Editing a minibinder against a DUF1643 domain-containing protein

The target is a DUF1643 domain-containing protein from Eubacteriales, possibly one domain of it.

Target sequence: MSMANTIETNSTVKTTAVFSKNRKDRYLLKAEWDSNKKSFAIIMTFPSSADELTLNQTTMLVSNEAIKNDFGSVSIVNVFSSINNEAPKIDKTNTSIVMRECENADTIIVAYGRNTSHEEEKRTF

Starting binder sequence: MKKKKRKAFIIYSESDNPAVKTPEFKEFMKRLLISFKNSNVDIGEGEGKGDLKEALKFLKLLN

Predicted complex (target, then binder):
Amino acid sequence: MSMANTIETNSTVKTTAVFSKNRKDRYLLKAEWDSNKKSFAIIMTFPSSADELTLNQTTMLVSNEAIKNDFGSVSIVNVFSSINNEAPKIDKTNTSIVMRECENADTIIVAYGRNTSHEEEKRTF
Amino acid sequence: MKKKKRKAFIIYSESDNPAVKTPEFKEFMKRLLISFKNSNVDIGEGEGKGDLKEALKFLKLLN
Repeated sequence: MSMANTIETNSTVKTTAVFSKNRKDRYLLKAEWDSNKKSFAIIMTFPSSADELTLNQTTMLVSNEAIKNDFGSVSIVNVFSSINNEAPKIDKTNTSIVMRECENADTIIVAYGRNTSHEEEKRTF
Repeated sequence: MKKKKRKAFIIYSESDNPAVKTPEFKEFMKRLLISFKNSNVDIGEGEGKGDLKEALKFLKLLN
């Protein structure tokens, strides 16, 4: 379906989320759109409530910047796996997944701490 | 098993988040850095604002 002076473009993104069975922990949120490009992993402090279909500002910001910088995928992982900052406790499954994603990534950013000037939702990533 | 050379950039700021000051967080970071060293990861480090937007600016430099 094309009209004069228009073009149609399409894209596909495969999204993957890994949760604990009770869904209180999120171990991974990954988006892939071009396997011919470099992969990116970002490690933050605590996961947000986002999932493979329901995006939030953080996942959109990370994904859009990865696309802008010509990456083909992004893996979002965290030091702590408890959603909503409920338990700053190390989960061995989470640690294994973080290490795996970092091993597979071409570029890794580890970003922690927060900019307190805005106090934006305590910066759950 | 040979690991590919890759790039990592660690960005932190002083934070009100008490979780980053816990022994659990510090131990995780220690293990992560050892893992990077064992995987031939070039590690850069910077003190940022802790703002995600600022941290993502480093993607341009790391691509």

All structures and effects described here are computed predictions about the binding interface, not measurements.

1. Q: With the starting design as the running best, what does F25K in the binder's first helix do? A: It is predicted to diminish binding and is dropped. Like F25, the lysine lies against target V79, F80 and Y112, but a charged chain probably suits this nonpolar, aromatic patch less well. Binder I11 also loses its backbone hydrogen bond to target Y112.

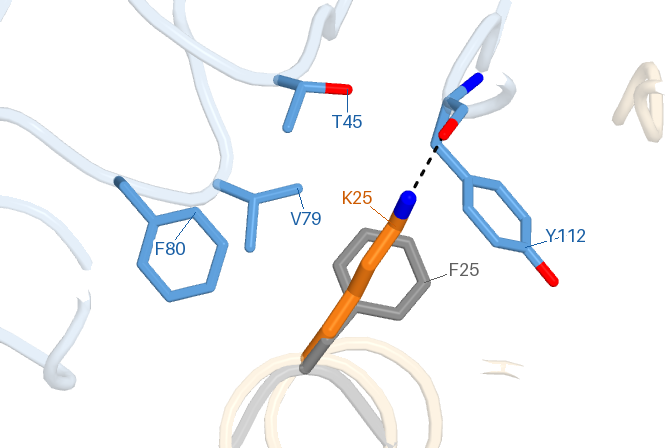
F25K beside target V79, F80 and Y112, with the old side chain gray, the new one orange and target residues blue. Throughout, dashed lines are the polar contacts of just the one model drawn; the description keeps to bonds found in a majority of the models.

2. Q: How does the binder loop edit A19I fare? A: It makes no appreciable difference in silico and is not kept. Isoleucine retains alanine's contacts with target F46 and F80 and reaches P88, without evident benefit.

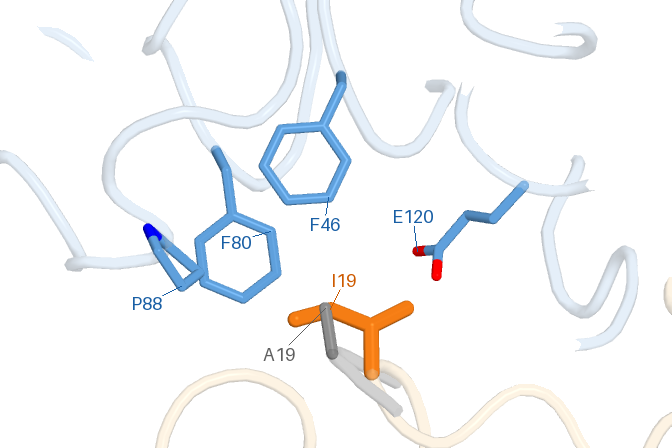
A19I with target F46, F80 and P88.

3. Q: What follows from R6I, in the loop before the binder's strand? A: Predicted binding is essentially unchanged, so the running best stays. R6 forms a salt bridge with target E103 and hydrogen bonds to the backbone of C102, E103 and A105. Isoleucine makes no lasting contact, suggesting that these bonds are dispensable.

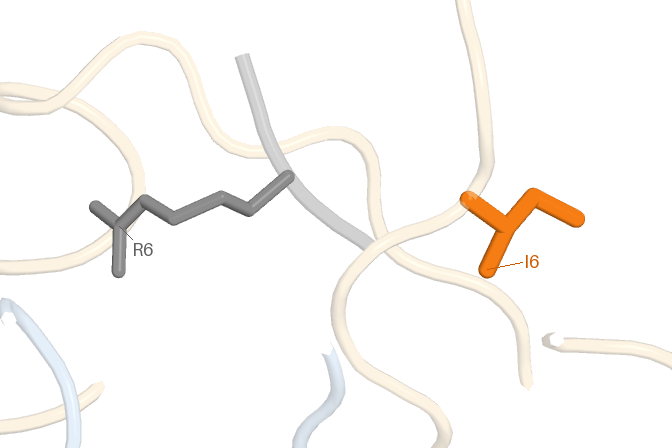
R6I, with the old binder laid onto the new pose and no target residue near enough to draw.

4. Q: What happens with I11Y in the strand, F28M in the first helix and L59Q in the second? A: The variant underperforms in silico and is discarded. Y11 keeps the backbone bonds to target V110 and Y112, but M28 loses target I90 and V98, and Q59 loses target F40, E65 and I109. Reduced nonpolar packing is a plausible cause, though no edit is isolated.

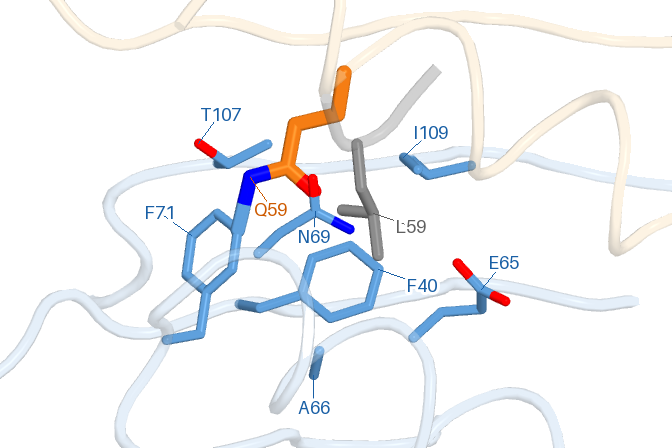
L59Q with target F40, E65, N69, F71 and I109.

5. Q: How does N17P, in the loop after the strand, compare? A: It is computed to be neutral and is left behind. N17 only grazes target T45, so little is lost when proline makes no lasting contact.

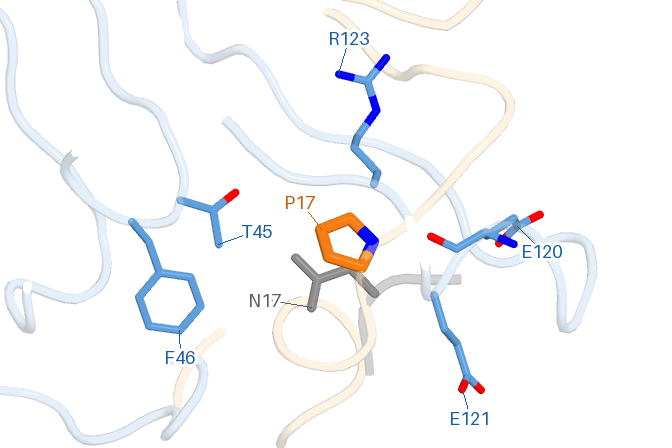
N17P near target T45 and F46.

6. Q: What is the effect of K49R, in the loop before the second helix? A: Predicted binding holds level, and K49 stays. Lysine just brushes target R114, while arginine keeps the positive charge and finds no stable partner.

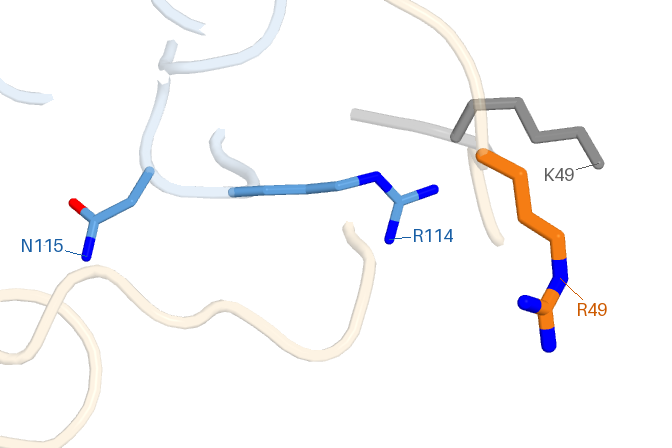
K49R near target R114 and N115.

7. Q: What comes of R6Q together with F9K in the strand and S35F in the first helix? A: The variant ties with the running best in silico and is not adopted. Q6 keeps the hydrogen bonds to the target backbone without the salt bridge, and K9 preserves the pairing with target I108 and V110. F35 settles against target M99, C102 and E103, but binder F36 loses target C102, so gains and losses may cancel.

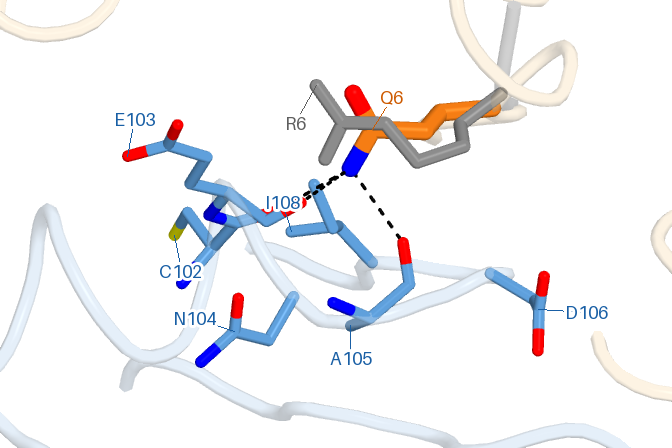
R6Q with target C102, E103, A105 and D106.

8. Q: And R6Q with F28Y and F58Y, one in each helix? A: The computed effect is negligible, and none is carried forward. Q6 again bonds to the target backbone. Y28 holds target V79, I90 and T95 but not V98, while neither ring at binder position 58 engages the target consistently.

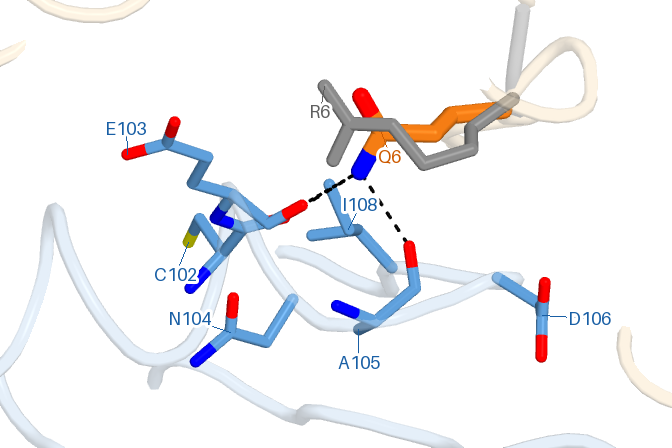
R6Q beside target C102, E103 and A105.

9. Q: What does L56F do in the second helix? A: It performs about equally in silico and is not retained. L56 nestles among target F40, L61, V62 and E65, whereas phenylalanine has no lasting contact, and binder L59 loses target F40 and E65. The contacts do not explain why this costs so little.

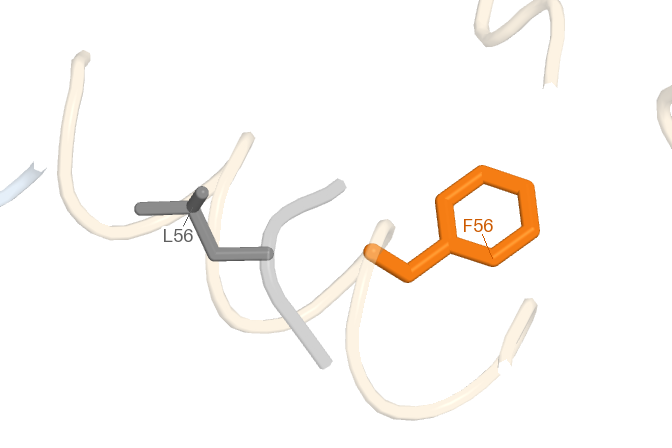
L56F, with the old binder laid onto the new pose and no target residue close enough to show.

10. Q: How do Y12E in the strand, K49R and L59V fare together? A: No clear change in binding is predicted, so the running best stands. E12 still touches target Y112 and adds a hydrogen bond to it, while R49 only skims target R114. V59 loses target E65 but keeps F40, N69, F71 and I109, suggesting that a smaller nonpolar residue suffices.

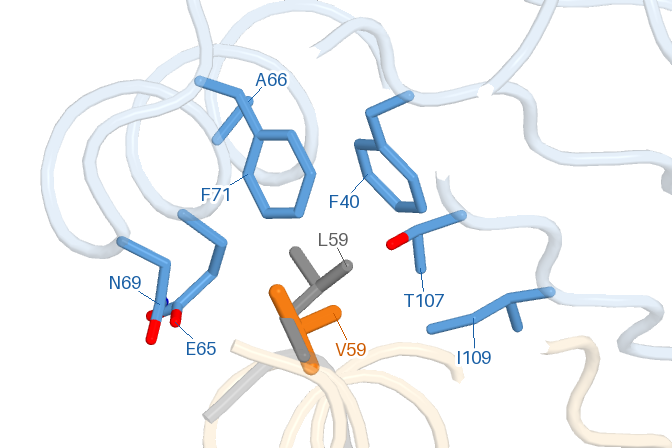
L59V with target F40, N69, F71 and I109.

11. Q: What about I10F in the strand, with S13M and N17Y in the following loop? A: The combination is predicted to boost binding and becomes the running best. F10 rests on target V110, as isoleucine does. Where serine and asparagine make only glancing contact, M13 lies along target A111, Y112 and G113 with a backbone hydrogen bond to Y112, and Y17 covers target T45, F46, G113 and R114. The larger loop residues plausibly fill unused surface, but the credit cannot be divided.

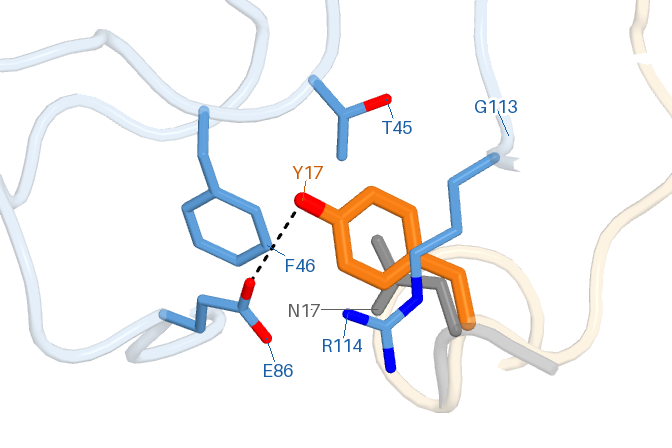
N17Y with target T45, F46, G113 and R114.

12. Q: What results from the loop edits M13V and G50L, with F36W in the first helix? A: They are computed to be strongly unfavorable and are dropped. V13 keeps target Y112 but loses A111 and G113. W36 adds target V110 as binder L32 loses it, and L50 gives up glycine's faint contact with target N115. Lost packing, crowding or reduced loop flexibility could each contribute.

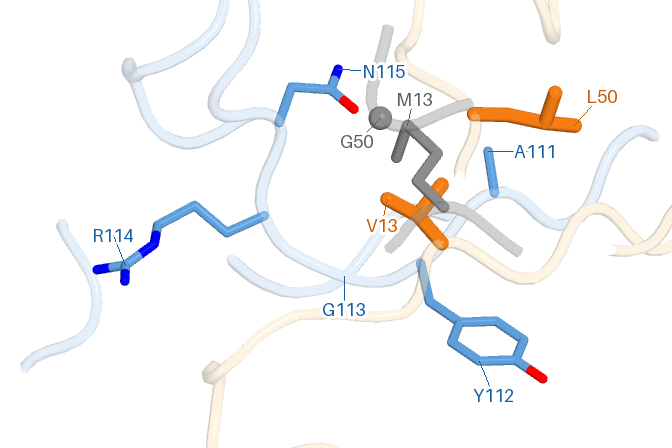
M13V and G50L with target A111, Y112, G113 and N115.

13. Q: How does a variant with Y12F, the loop edit E14L and L52P in the second helix perform? A: It underperforms in silico and is set aside. F12 preserves contact with target Y112, but L14 loses the hydrogen bonds to target R114 and T116, and P52 loses leucine's contacts with target M44 and L61. Either loss may matter, and proline may also disturb the helix.

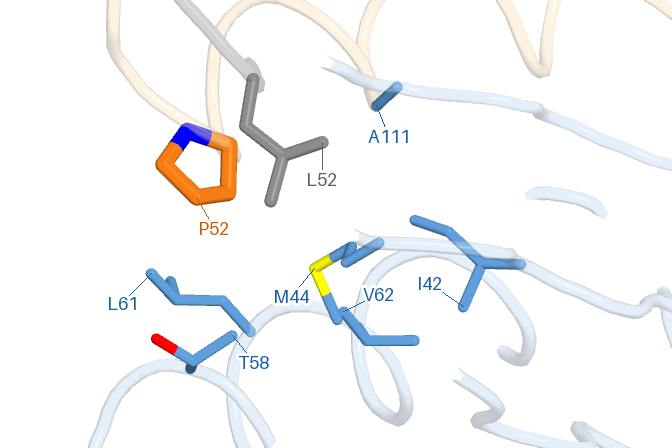
L52P with target M44, T58 and L61.

14. Q: What happens when A8M in the strand joins F25V and L56I? A: Predicted binding is sharply diminished, and the variant is rejected. No reliable binding arrangement emerges, so new contacts cannot be read. In the running best, A8 grazes target I108, while F25 and L56 occupy largely nonpolar patches. Losing the F25 ring would fit the F25K result, but any of these edits could be responsible.

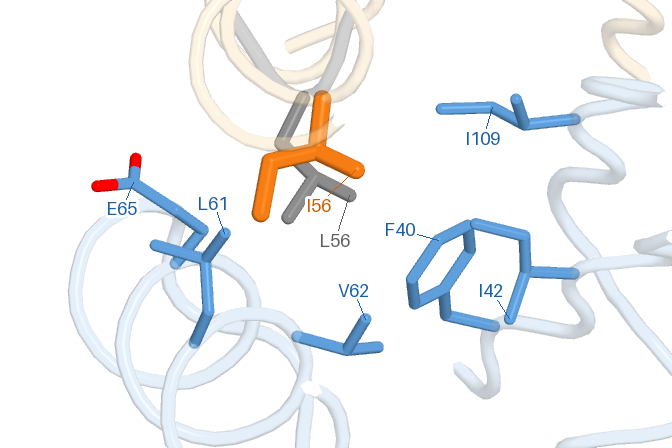
L56I with target F40, L61, V62 and E65.

15. Q: What does L59M do alone? A: It matches the running best in silico and is not kept. Methionine trades target I109 for A66 while retaining F40, E65, N69 and F71, consistent with a site that accepts several nonpolar shapes.

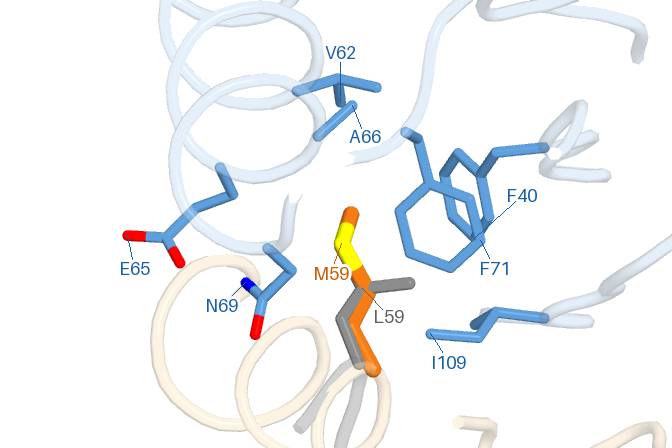
L59M with target F40, E65, A66, N69 and F71.

16. Q: How do L32N and F36L in the first helix fare with K53L in the second? A: The variant underperforms badly in silico and is discarded. N32 keeps target M99 but loses I43 and V110. L36 leaves target I108, touching M99, C102 and E103, while L53 adds target E65 to L61. A polar amide among hydrophobic residues is a likely liability, though it is not tested alone.

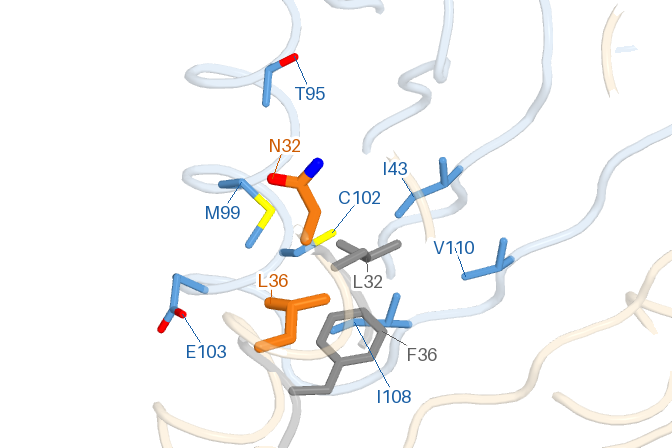
F36L and L32N with target I43, M99, C102, I108 and V110.

17. Q: What is the effect of F9K by itself? A: It is computed to be favorable and joins the running best. Both residues pair with target I108 and V110 through the backbone, so direct contacts do not explain the gain. Elsewhere, binder V20 and E47 gain target Y112 and binder F36 regains target V110, while binder D16 loses a salt bridge to target R114. A subtle repositioning may be involved.

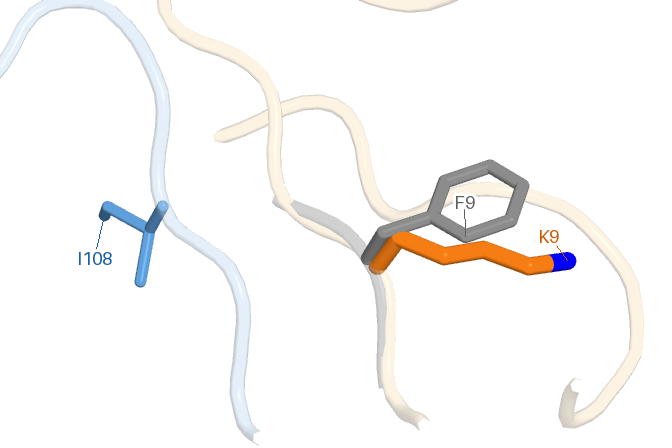
F9K beside target I108.

18. Q: What comes of combining R6Q, E14D and F58Y? A: This variant outperforms the running best in silico and replaces it. Q6 gives up the salt bridge to target E103 but bonds to the backbone of A105 as well as C102 and E103. D14 sits against target R114 and T116, which E14 only brushes in the current model, and Y58 remains marginal to target I109. Aspartate may suit the nearby positive arginine, but no single edit can be credited.

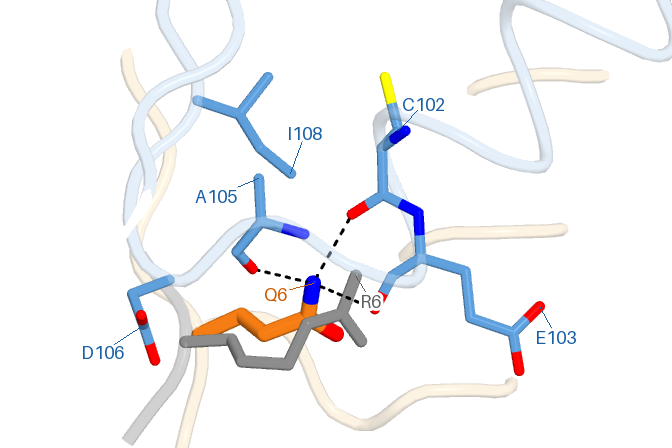
R6Q with target C102, E103, A105 and D106.

19. Q: What does K60E do in the second helix? A: Predicted binding barely moves, and the running best stays. Both residues merely graze target N69, which may be why reversing the charge matters little.

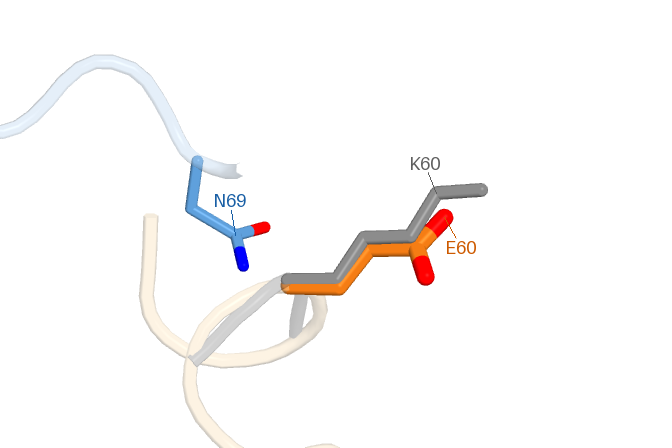
K60E beside target N69.

The overall best is variant 18, carrying R6Q, F9K, I10F, S13M, E14D, N17Y and F58Y. It far outperforms the starting design in silico, with a confidently predicted interface.

Final binder sequence: MKKKKQKAKFIYMDSDYPAVKTPEFKEFMKRLLISFKNSNVDIGEGEGKGDLKEALKYLKLLN

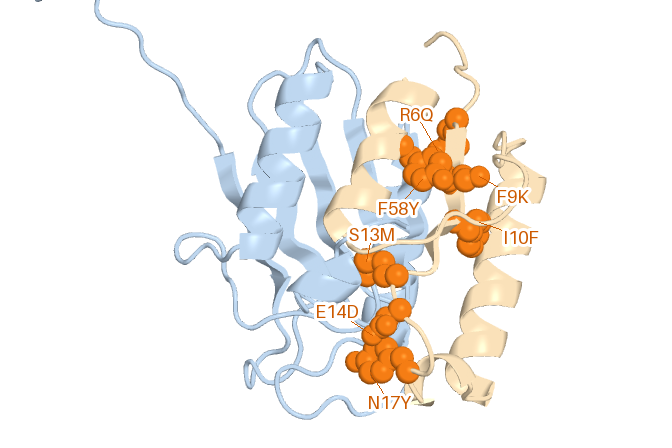
The final complex, with the target pale blue, the binder pale orange and side chains that differ from the start as orange spheres.

For this target, the predictions favor a binder whose positions 7, 9, 11 and 13 pair through the backbone with the target stretch from D106 to Y112. Position 9 needs no ring, and lysine serves well. The following loop is favored with methionine at 13 and tyrosine at 17 covering the surface around target F46 and A111 to R114, and aspartate at 14 beside target R114, although these edits succeed only in groups.

The first helix is favored with large nonpolar side chains: F25 against target V79, F80 and Y112, F28 against I90 and V98, L32 against I43, M99 and V110, and F36 against C102 and I108. In the second helix, leucine at 52 meets target L61, and position 59 accepts leucine, valine or methionine near target F40 and F71. The substitutions tried singly at binder positions 6, 19, 49, 56 and 60 matter little.

The clearest edit to avoid is lysine at 25. Grouped edits also caution against polar residues at 32 or 59, valine at 13 or 25, replacing F36, and proline at 52.